Student: The target is a HIT domain-containing protein: MQEEKLPLWSNEKFEIFTPINPHIPPEEGLHVVVYPKTNVPSAWANPDLCAETFKVAARVAQIMEELKLAPWFNLQANGNWGLLPDNTPRFHVHIYARRKGKTWGAPVQLPLAPGTYHNEPMSEEEMKNLTKFLEARLYFPKIKV

The starting antibody Fv, with heavy (HC) and light (LC) chains each numbered sequentially, is: VH: EVQLVQSGAEVKKPGASVKVSCKASGYNIALYFLYWVRQAPGQGLEWIGEIHAALGYTNFNEKFKSRATLTVDTSTSTAYLELSSLRSEDTAVYYCARLASSGYWGQGTLVTVSS VL: DIQMTQSPSSLSASVGDRVTITCKASQNVLGALAWFQQKPGKAPKGLIYSAKYLASGVPSRFSGSGSGTDFTLTISSLQPEDFATYYCQQRNPDSSTFGQGTKVEIK

Co-folded model of the target and the binder:
């Protein structure tokens, strides 16, 4: 099942969302997801797209840190739930902005399927600030490797 | 291709209102901040305000906050600036702009306020 | 409101000169700063976003730098098409004010 999410930013190549029911509670952190518009099933299906997508995620994390939304970040591509029946895997990168809560000292724990969490979303003020700064700061020049 | 096309020039008397339109094509107008900026003759750029329709946010320069209204009609992909209680010093070219990773500006709308 | 002050208000320069324009914010804008070029009778054109990244199609002779409250636009070798007025703009979450502009004229 597709989890509900709110748009934060997009351009010609990428979309950035925050889930309405994020995978972690607000006292533990915030949850943002980066999707390339090019649909591939996994990070290894297109390594160049993988590298670009993680660069976007890292820049978003930098902006979130500058806004003091969190002091640490877990960046990861999973997608295991896309392998279940009636699902299709789609590459995306999670940004888990970590706060000093009970689980701080460990990587984020993801025991449930997407869309089944009950955690509160990013606050209205946090979404406004992040959206505005992503528009102002998230810029990537064309790059040749 | 992203385009912002504004309504035509207006002549208004002091005390009237003006409503400038800005029609967007090539993107979803609701998903970006749309900025309104004016430029009086011989003067610099002055920020009026901005709107993000999908998230329901507006910001205004304090100078205009009591007289300016920003709206977006997503069904027509058109944004509006309404400025009330016009004065002669409101004579300017009014621009809409999308200033995300690339800057897109409307062509400008001249509003002349004279008795 | 965040006030943006540009220096100088105008300058005269020759083709080939190095031109430096500064922009000072009344408070930290966290790198959310853009530079625009405007020629008479035309809408502004974006040059620099996020303090230092060139907009698409902008020549590499333009560069931006700075952080916090102090920012600089540099034109390394002025060309005839660069005679224009330049504006900085900050984009904090609640406001998006411009500097007063810097007019670059032929000497």
């Amino acid at each position: 099942m597709q989890e509900e999410k709110l748009p934060l930013w997009s351009n010609e190549k990428f979309e950035i969302f925050t889930p309405i029911n994020p995978h972690i509670p607000p006292e533990e952190g915030l949850h943002v997801v980066v999707y390339p518009k090019t649909n591939v099933p996994s990070a290894w299906a297109n390594p160049d797209l993988c590298a670009e997508t993680f660069k976007v995620a890292a820049r978003v994390a930098q902006i979130m840190e500058e806004l003091k939304l969190a002091p640490w970040f877990n960046l990861q591509a999973n997608g295991n739930w896309g392998l279940l029946p009636d699902n299709t895997p789609r590459f995306h990168v999670h940004i888990y902005a970590r706060r000093k809560g009970k689980t701080w000292g460990a990587p984020v724990q993801l025991p449930l399927a997407p869309g089944t969490y009950h955690n509160e979303p990013m606050s209205e003020e946090e979404m406004k600030n992040l959206t505005k700064f992503l528009e102002a700061r998230l810029y990537f020049p064309k790059i040749k490797v | 291709e992203v385009q912002l096309v504004q309504s035509g020039a207006e002549v208004k008397k002091p005390g009237a209102s003006v409503k400038v339109s800005c029609k967007a094509s090539g993107y979803n107008i609701a998903l970006y901040f749309l900025y309104w900026v004016r430029q009086a003759p011989g003067q610099g750029l002055e920020w009026i305000g901005e709107i993000h329709a999908a998230l329901g946010y507006t910001n205004f320069n304090e100078k205009f906050k009591s007289r300016a209204t920003l709206t977006v009609d997503t069904s027509t992909s058109t944004a509006y600036l309404e400025l009330s209680s016009l004065r002669s010093e409101d004579t300017a070219v009014y621009y809409c702009a999308r200033l995300a990773s690339s800057g897109y500006w409307g062509q400008g709308t001249l509003v002349t306020v004279s008795s | 409101d965040i006030q943006m002050t540009q220096s100088p208000s105008s300058l005269s320069a020759s083709v080939g000169d190095r031109v430096t324009i500064t922009c000072k914010a009344s408070q930290n804008v966290l790198g959310a700063l853009a530079w625009f070029q405007q020629k008479p009778g035309k809408a502004p054109k974006g040059l620099i976003y996020s303090a230092k990244y060139l907009a698409s199609g902008v020549p590499s002779r333009f560069s931006g730098s700075g952080s916090g409250t102090d920012f600089t636009l540099t034109i390394s070798s002025l060309q005839p098409e660069d005679f224009a007025t330049y504006y900085c703009q900050q984009r904090n979450p609640d406001s998006s004010t411009f500097g007063q502009g810097t007019k670059v004229e032929i000497k």

Tutor: Every structure and outcome here is a model's prediction, not a laboratory measurement.

Student: HC Tyr32 rests against the target's Ser10 and hydrogen-bonds to it, backbone included. Does HC Y32H leave the target bound more firmly?

Tutor: Yes, more firmly, the model predicts, so this becomes the parent, our best design so far. His32 stays against Ser10 and keeps the side-chain bond, though the backbone bond goes. A smaller polar ring may fit better, but the contacts don't explain the gain.

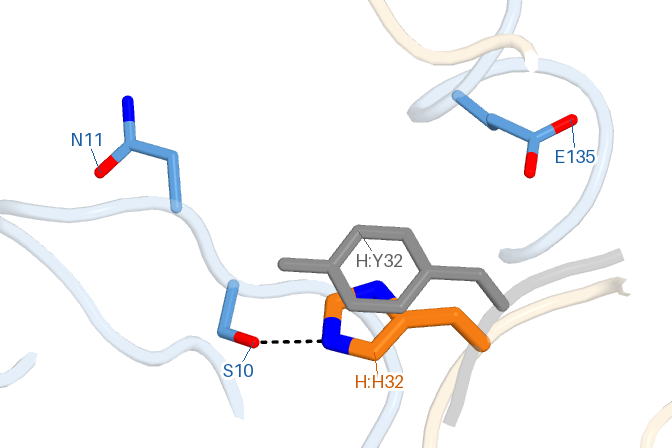
HC Y32H near the target's Ser10, Asn11 and Glu135, with the old side chain gray, the new one orange and target residues blue. In every panel, a dashed line is a polar contact in that particular model; the discussion ignores those that don't recur across predictions.

Student: HC Ser102, in CDR-H3, has no lasting target contact. Is HC S102G worth it?

Tutor: Not for binding; no change is expected. Glycine makes no steady contact either, and the parent stays.

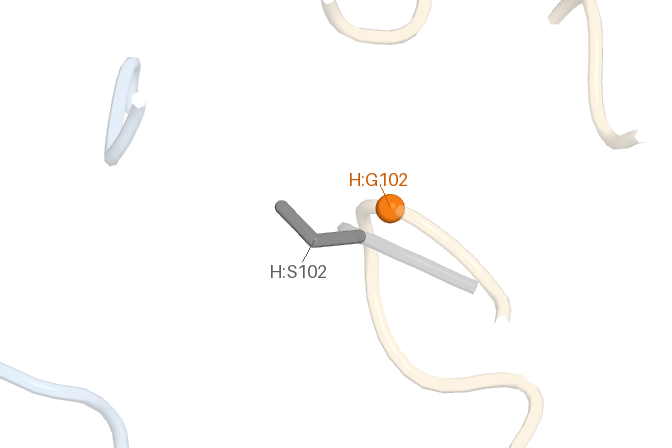
HC S102G, with no target residue close enough to show.

Student: HC Tyr57, in CDR-H2, lies against the target's Met127 and Lys128 and hydrogen-bonds to the backbone of Glu124 and Lys128. What would you anticipate from HC Y57F?

Tutor: A predicted improvement, and we keep it. Phe57 gives up the hydrogen bonds but lies against all three residues. This stretch of helix seems to reward a nonpolar ring, and the hydroxyl's bonds may not have repaid the cost of shedding water.

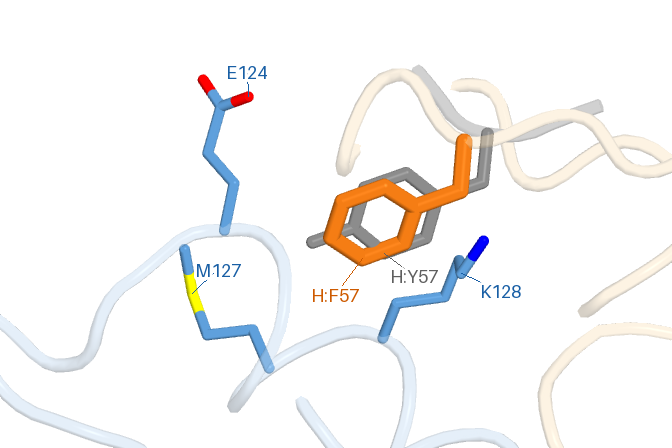
HC Y57F beside the target's Glu124, Met127 and Lys128.

Student: LC Val29, in CDR-L1, only grazes the target's Phe133. Could LC V29T weaken the interaction?

Tutor: Yes, the prediction is weaker binding, so we drop it. Threonine grazes Phe133 too, leaving no direct explanation. Perhaps a polar group unsettles the loop.

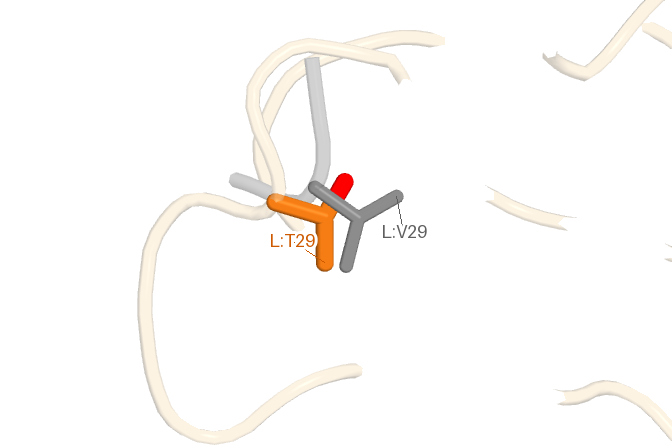
LC V29T, with no target residue within drawing range.

Student: HC Ala100 brushes the target's Glu135. LC Leu30 contacts its Phe133 and bonds through the backbone to Arg137, while framework LC Tyr49 has no steady contact. Does HC A100S + LC L30I + LC Y49N grip more firmly than the parent?

Tutor: More firmly, by prediction, and all three swaps carry forward. The pose shifts: Ser100 settles against Glu135, Ile30's backbone bonds to the target's Asn129, and Asn49 meets its Ala136. HC His32 gains hydrogen bonds to Glu135 and the Ser10 backbone, while HC Tyr35 loses contacts. The new seating may be what helps, but no single swap can take the credit.

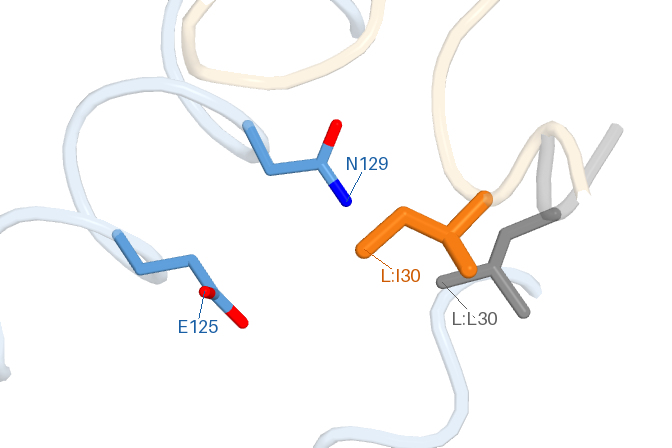
LC L30I near the target's Glu125 and Asn129, with the old binder overlaid on the new pose.

Student: HC Phe33 sits against the target's Lys128, Thr131 and Lys132. HC Ser101 skims its Glu135 and Ala136, and LC Arg91 its Asn129, Lys132 and Ala136. Is HC F33Y + HC S101V + LC R91H worth trying?

Tutor: Probably not; binding is predicted to fall sharply. Val101 reaches the target's Arg137 and Tyr139, and His91 meets Ala136, but Tyr33 loses Lys128, and LC Asn49, Ser50 and Pro93 each lose a contact. The new contacts apparently fail to compensate, though we can't single out a culprit.

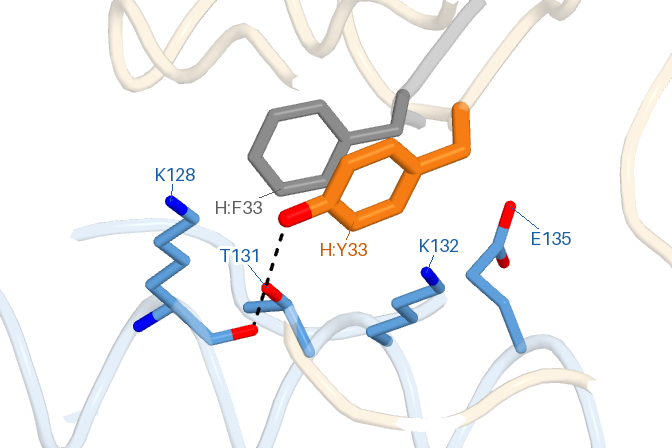
HC F33Y with the target's Lys128, Thr131, Lys132 and Glu135.

Student: LC Pro93, in CDR-L3, touches the target's Glu125, Lys128 and Asn129, and its backbone bonds to Lys132. What do you expect from LC P93T?

Tutor: Essentially no predicted change, so proline stays. In a shifted pose, Thr93 hydrogen-bonds to Asn129 but leaves Glu125 and Lys132. HC Tyr35 replaces HC His32 in bonding to the target's Glu135. The gains and losses seem to cancel.

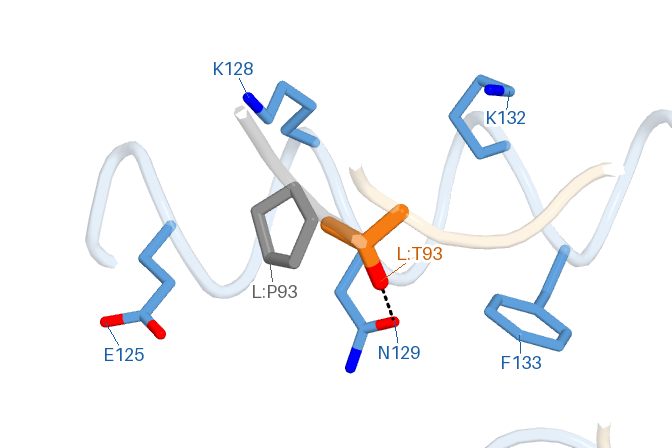
LC P93T among the target's Glu125, Lys128, Asn129, Lys132 and Phe133.

Student: HC Gly26, in CDR-H1, makes no regular target contact. Could HC G26Y weaken binding?

Tutor: Unlikely; modelled binding stays similar, and the parent stands. Even tyrosine finds no steady partner, probably because it is too far away.

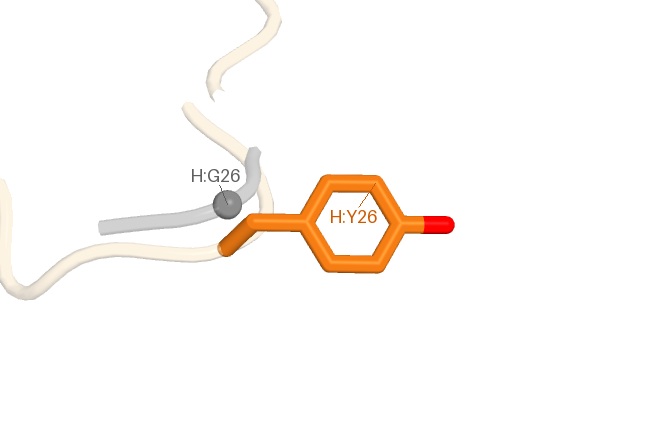
HC G26Y, with no target residue near enough to appear.

Student: HC His32 now nestles against the target's Trp9 and Ser10, hydrogen-bonding to Ser10 and Glu135. Would HC H32N hold the target more tightly?

Tutor: No, far less tightly in the prediction. Asparagine keeps the Ser10 bonds but loses Trp9 and Glu135, and HC Arg98 loses its salt bridge to Glu135. Histidine probably offers a useful compromise, with a ring that asparagine lacks and less bulk than tyrosine.

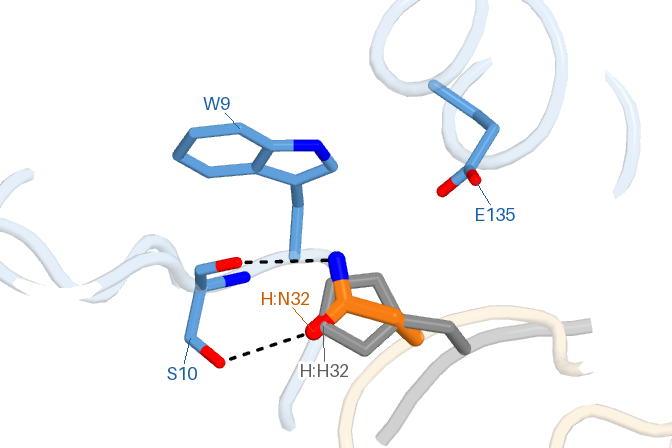
HC H32N beside the target's Trp9, Ser10 and Glu135.

Student: What about HC F33G, at the ring covering the target's Lys128, Thr131 and Lys132? Worth it?

Tutor: Probably not; a large drop in binding is predicted. Glycine holds none of those contacts, the pose moves, and HC His32 and Phe57 lose contacts too. The ring likely anchors the binder on this helix, since lysine's long hydrocarbon stem makes a good surface for an aromatic side chain.

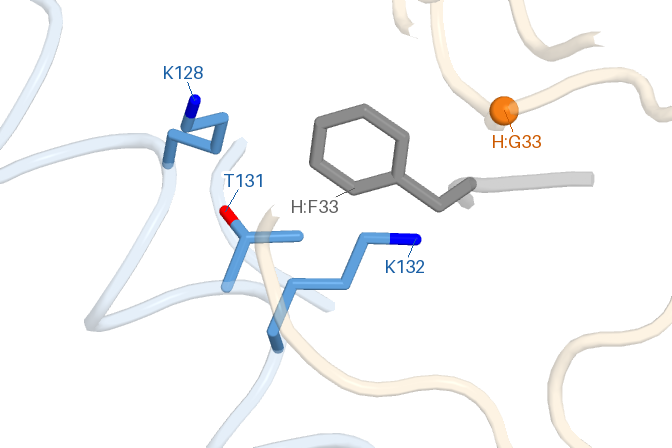
HC F33G facing the target's Lys128, Thr131 and Lys132.

Student: HC Leu55 touches the target's Leu6 and Pro7, LC Asn49 its Ala136, and LC Pro93 the stretch from Glu125 to Lys132. How would HC L55Y + LC N49K + LC P93A fare?

Tutor: A decline is predicted, so the parent stays. Tyr55 adds the target's Met127 and a bond to Pro7's backbone, while Lys49 reaches its Tyr139 and the backbone of Glu135. But Ala93 keeps only Asn129, and the shifted pose costs HC His32 and Phe33 contacts. Those losses may outweigh the gains, though the swaps can't be separated.

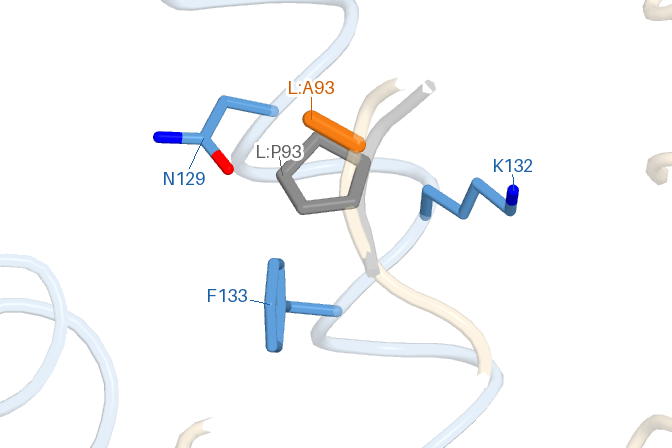
LC P93A near the target's Asn129, Lys132 and Phe133, with the old binder overlaid on the new pose.

Student: HC Ser101 lightly touches the target's Glu135 and Ala136, LC Asn49 rests on Ala136, and LC Ser95 grazes the target's Lys132. Could HC S101D + LC N49Y + LC S95T weaken the interaction?

Tutor: Yes, greatly, according to the model. Their contacts change little, although LC Tyr53 loses its bond to the target's Glu66. Asp101 still skims Glu135, so like charges may repel, but that is a guess with three swaps at once.

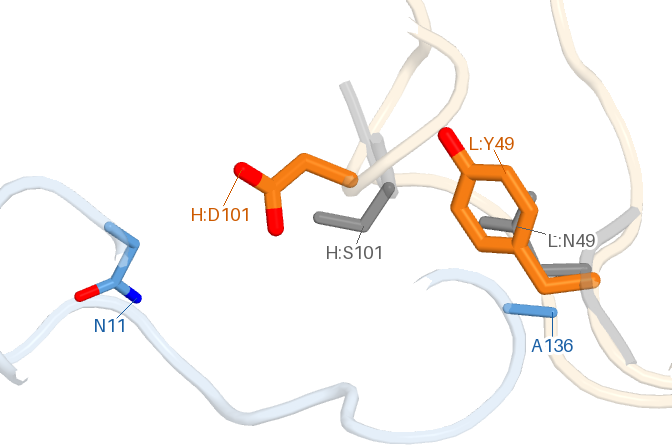
HC S101D and LC N49Y near the target's Asn11 and Ala136, with the old binder overlaid on the new pose.

Student: HC Arg98, in CDR-H3, lies against the target's Glu135 and forms a salt bridge with it. Does HC R98G give a firmer hold?

Tutor: No, a weaker one is predicted, and arginine stays. Glycine has no steady contact, and LC Tyr53's bond to the target's Glu66 also goes. Glu135 appears to favor a positive partner.

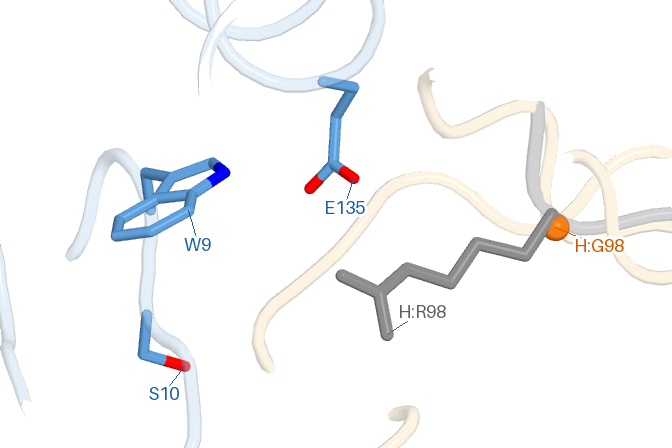
HC R98G with the target's Trp9, Ser10 and Glu135.

Student: LC Tyr53, in CDR-L2, hydrogen-bonds to the target's Glu66 and leans on its Arg137. Is LC Y53D worthwhile?

Tutor: Not for binding, which is expected to stay level, so we keep tyrosine. Aspartate trades the Glu66 bond for a salt bridge with Arg137, apparently an even exchange.

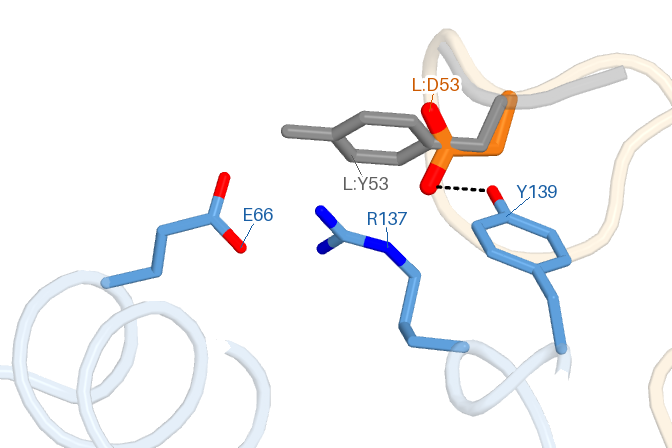
LC Y53D near the target's Glu66, Arg137 and Tyr139.

Student: HC Leu99 only brushes the target's Glu135 and Ala136. What would you anticipate from HC L99Y?

Tutor: A decline in predicted binding. Tyr99 reaches the target's Lys132, but HC Asn59 loses its bond to Lys128, HC Arg98 some contact with Glu135, and LC Tyr53 its bond to Glu66. The larger ring may nudge its neighbors out of place.

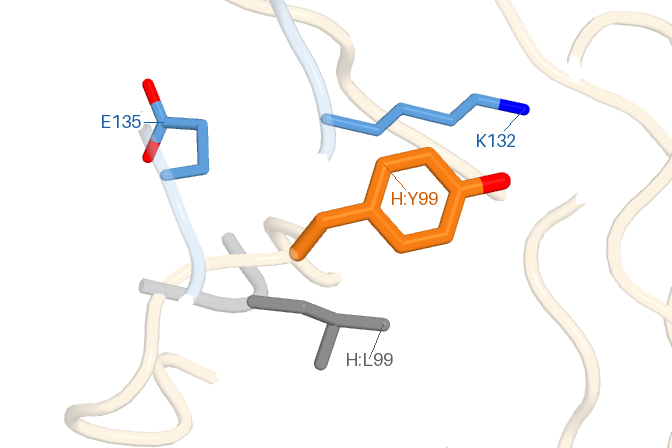
HC L99Y beside the target's Lys132 and Glu135.

Student: Which design comes out best?

Tutor: The parent from step five, with HC Y32H + HC Y57F + HC A100S + LC L30I + LC Y49N. Its interface is modelled confidently, and it is predicted to bind far better than the start: VH: EVQLVQSGAEVKKPGASVKVSCKASGYNIALHFLYWVRQAPGQGLEWIGEIHAALGFTNFNEKFKSRATLTVDTSTSTAYLELSSLRSEDTAVYYCARLSSSGYWGQGTLVTVSS VL: DIQMTQSPSSLSASVGDRVTITCKASQNVIGALAWFQQKPGKAPKGLINSAKYLASGVPSRFSGSGSGTDFTLTISSLQPEDFATYYCQQRNPDSSTFGQGTKVEIK

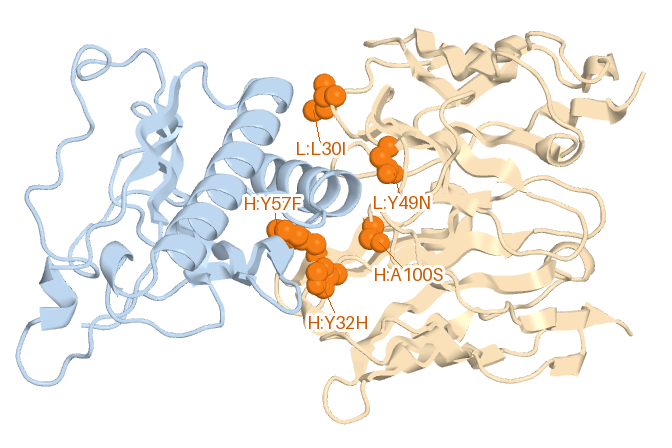
The whole final complex, with the target pale blue, the binder pale orange and side chains that differ from the start as orange spheres.

Student: So what does this target want from a binder?

Tutor: The predictions favor covering its helix from Glu124 to Arg137 while reaching the strand residues Leu6 to Ser10. On the helix, they favor phenylalanine at HC 33 and HC 57, and positive HC Arg98 opposite Glu135. At HC 32 they favor histidine, a compact polar ring linking strand and helix. HC Glu50 and LC Asp94 pair with the target's Lys132 and Lys128 in the model, though neither was varied. HC Ser100, LC Ile30 and LC Asn49 are supported only as a set.

They argue against glycine at HC 33 or 98, asparagine at HC 32, tyrosine at HC 99 and threonine at LC 29. Swaps at HC 26 and 102, which lack steady contacts, bring no predicted gain, and new contacts elsewhere tend not to pay when they displace established ones.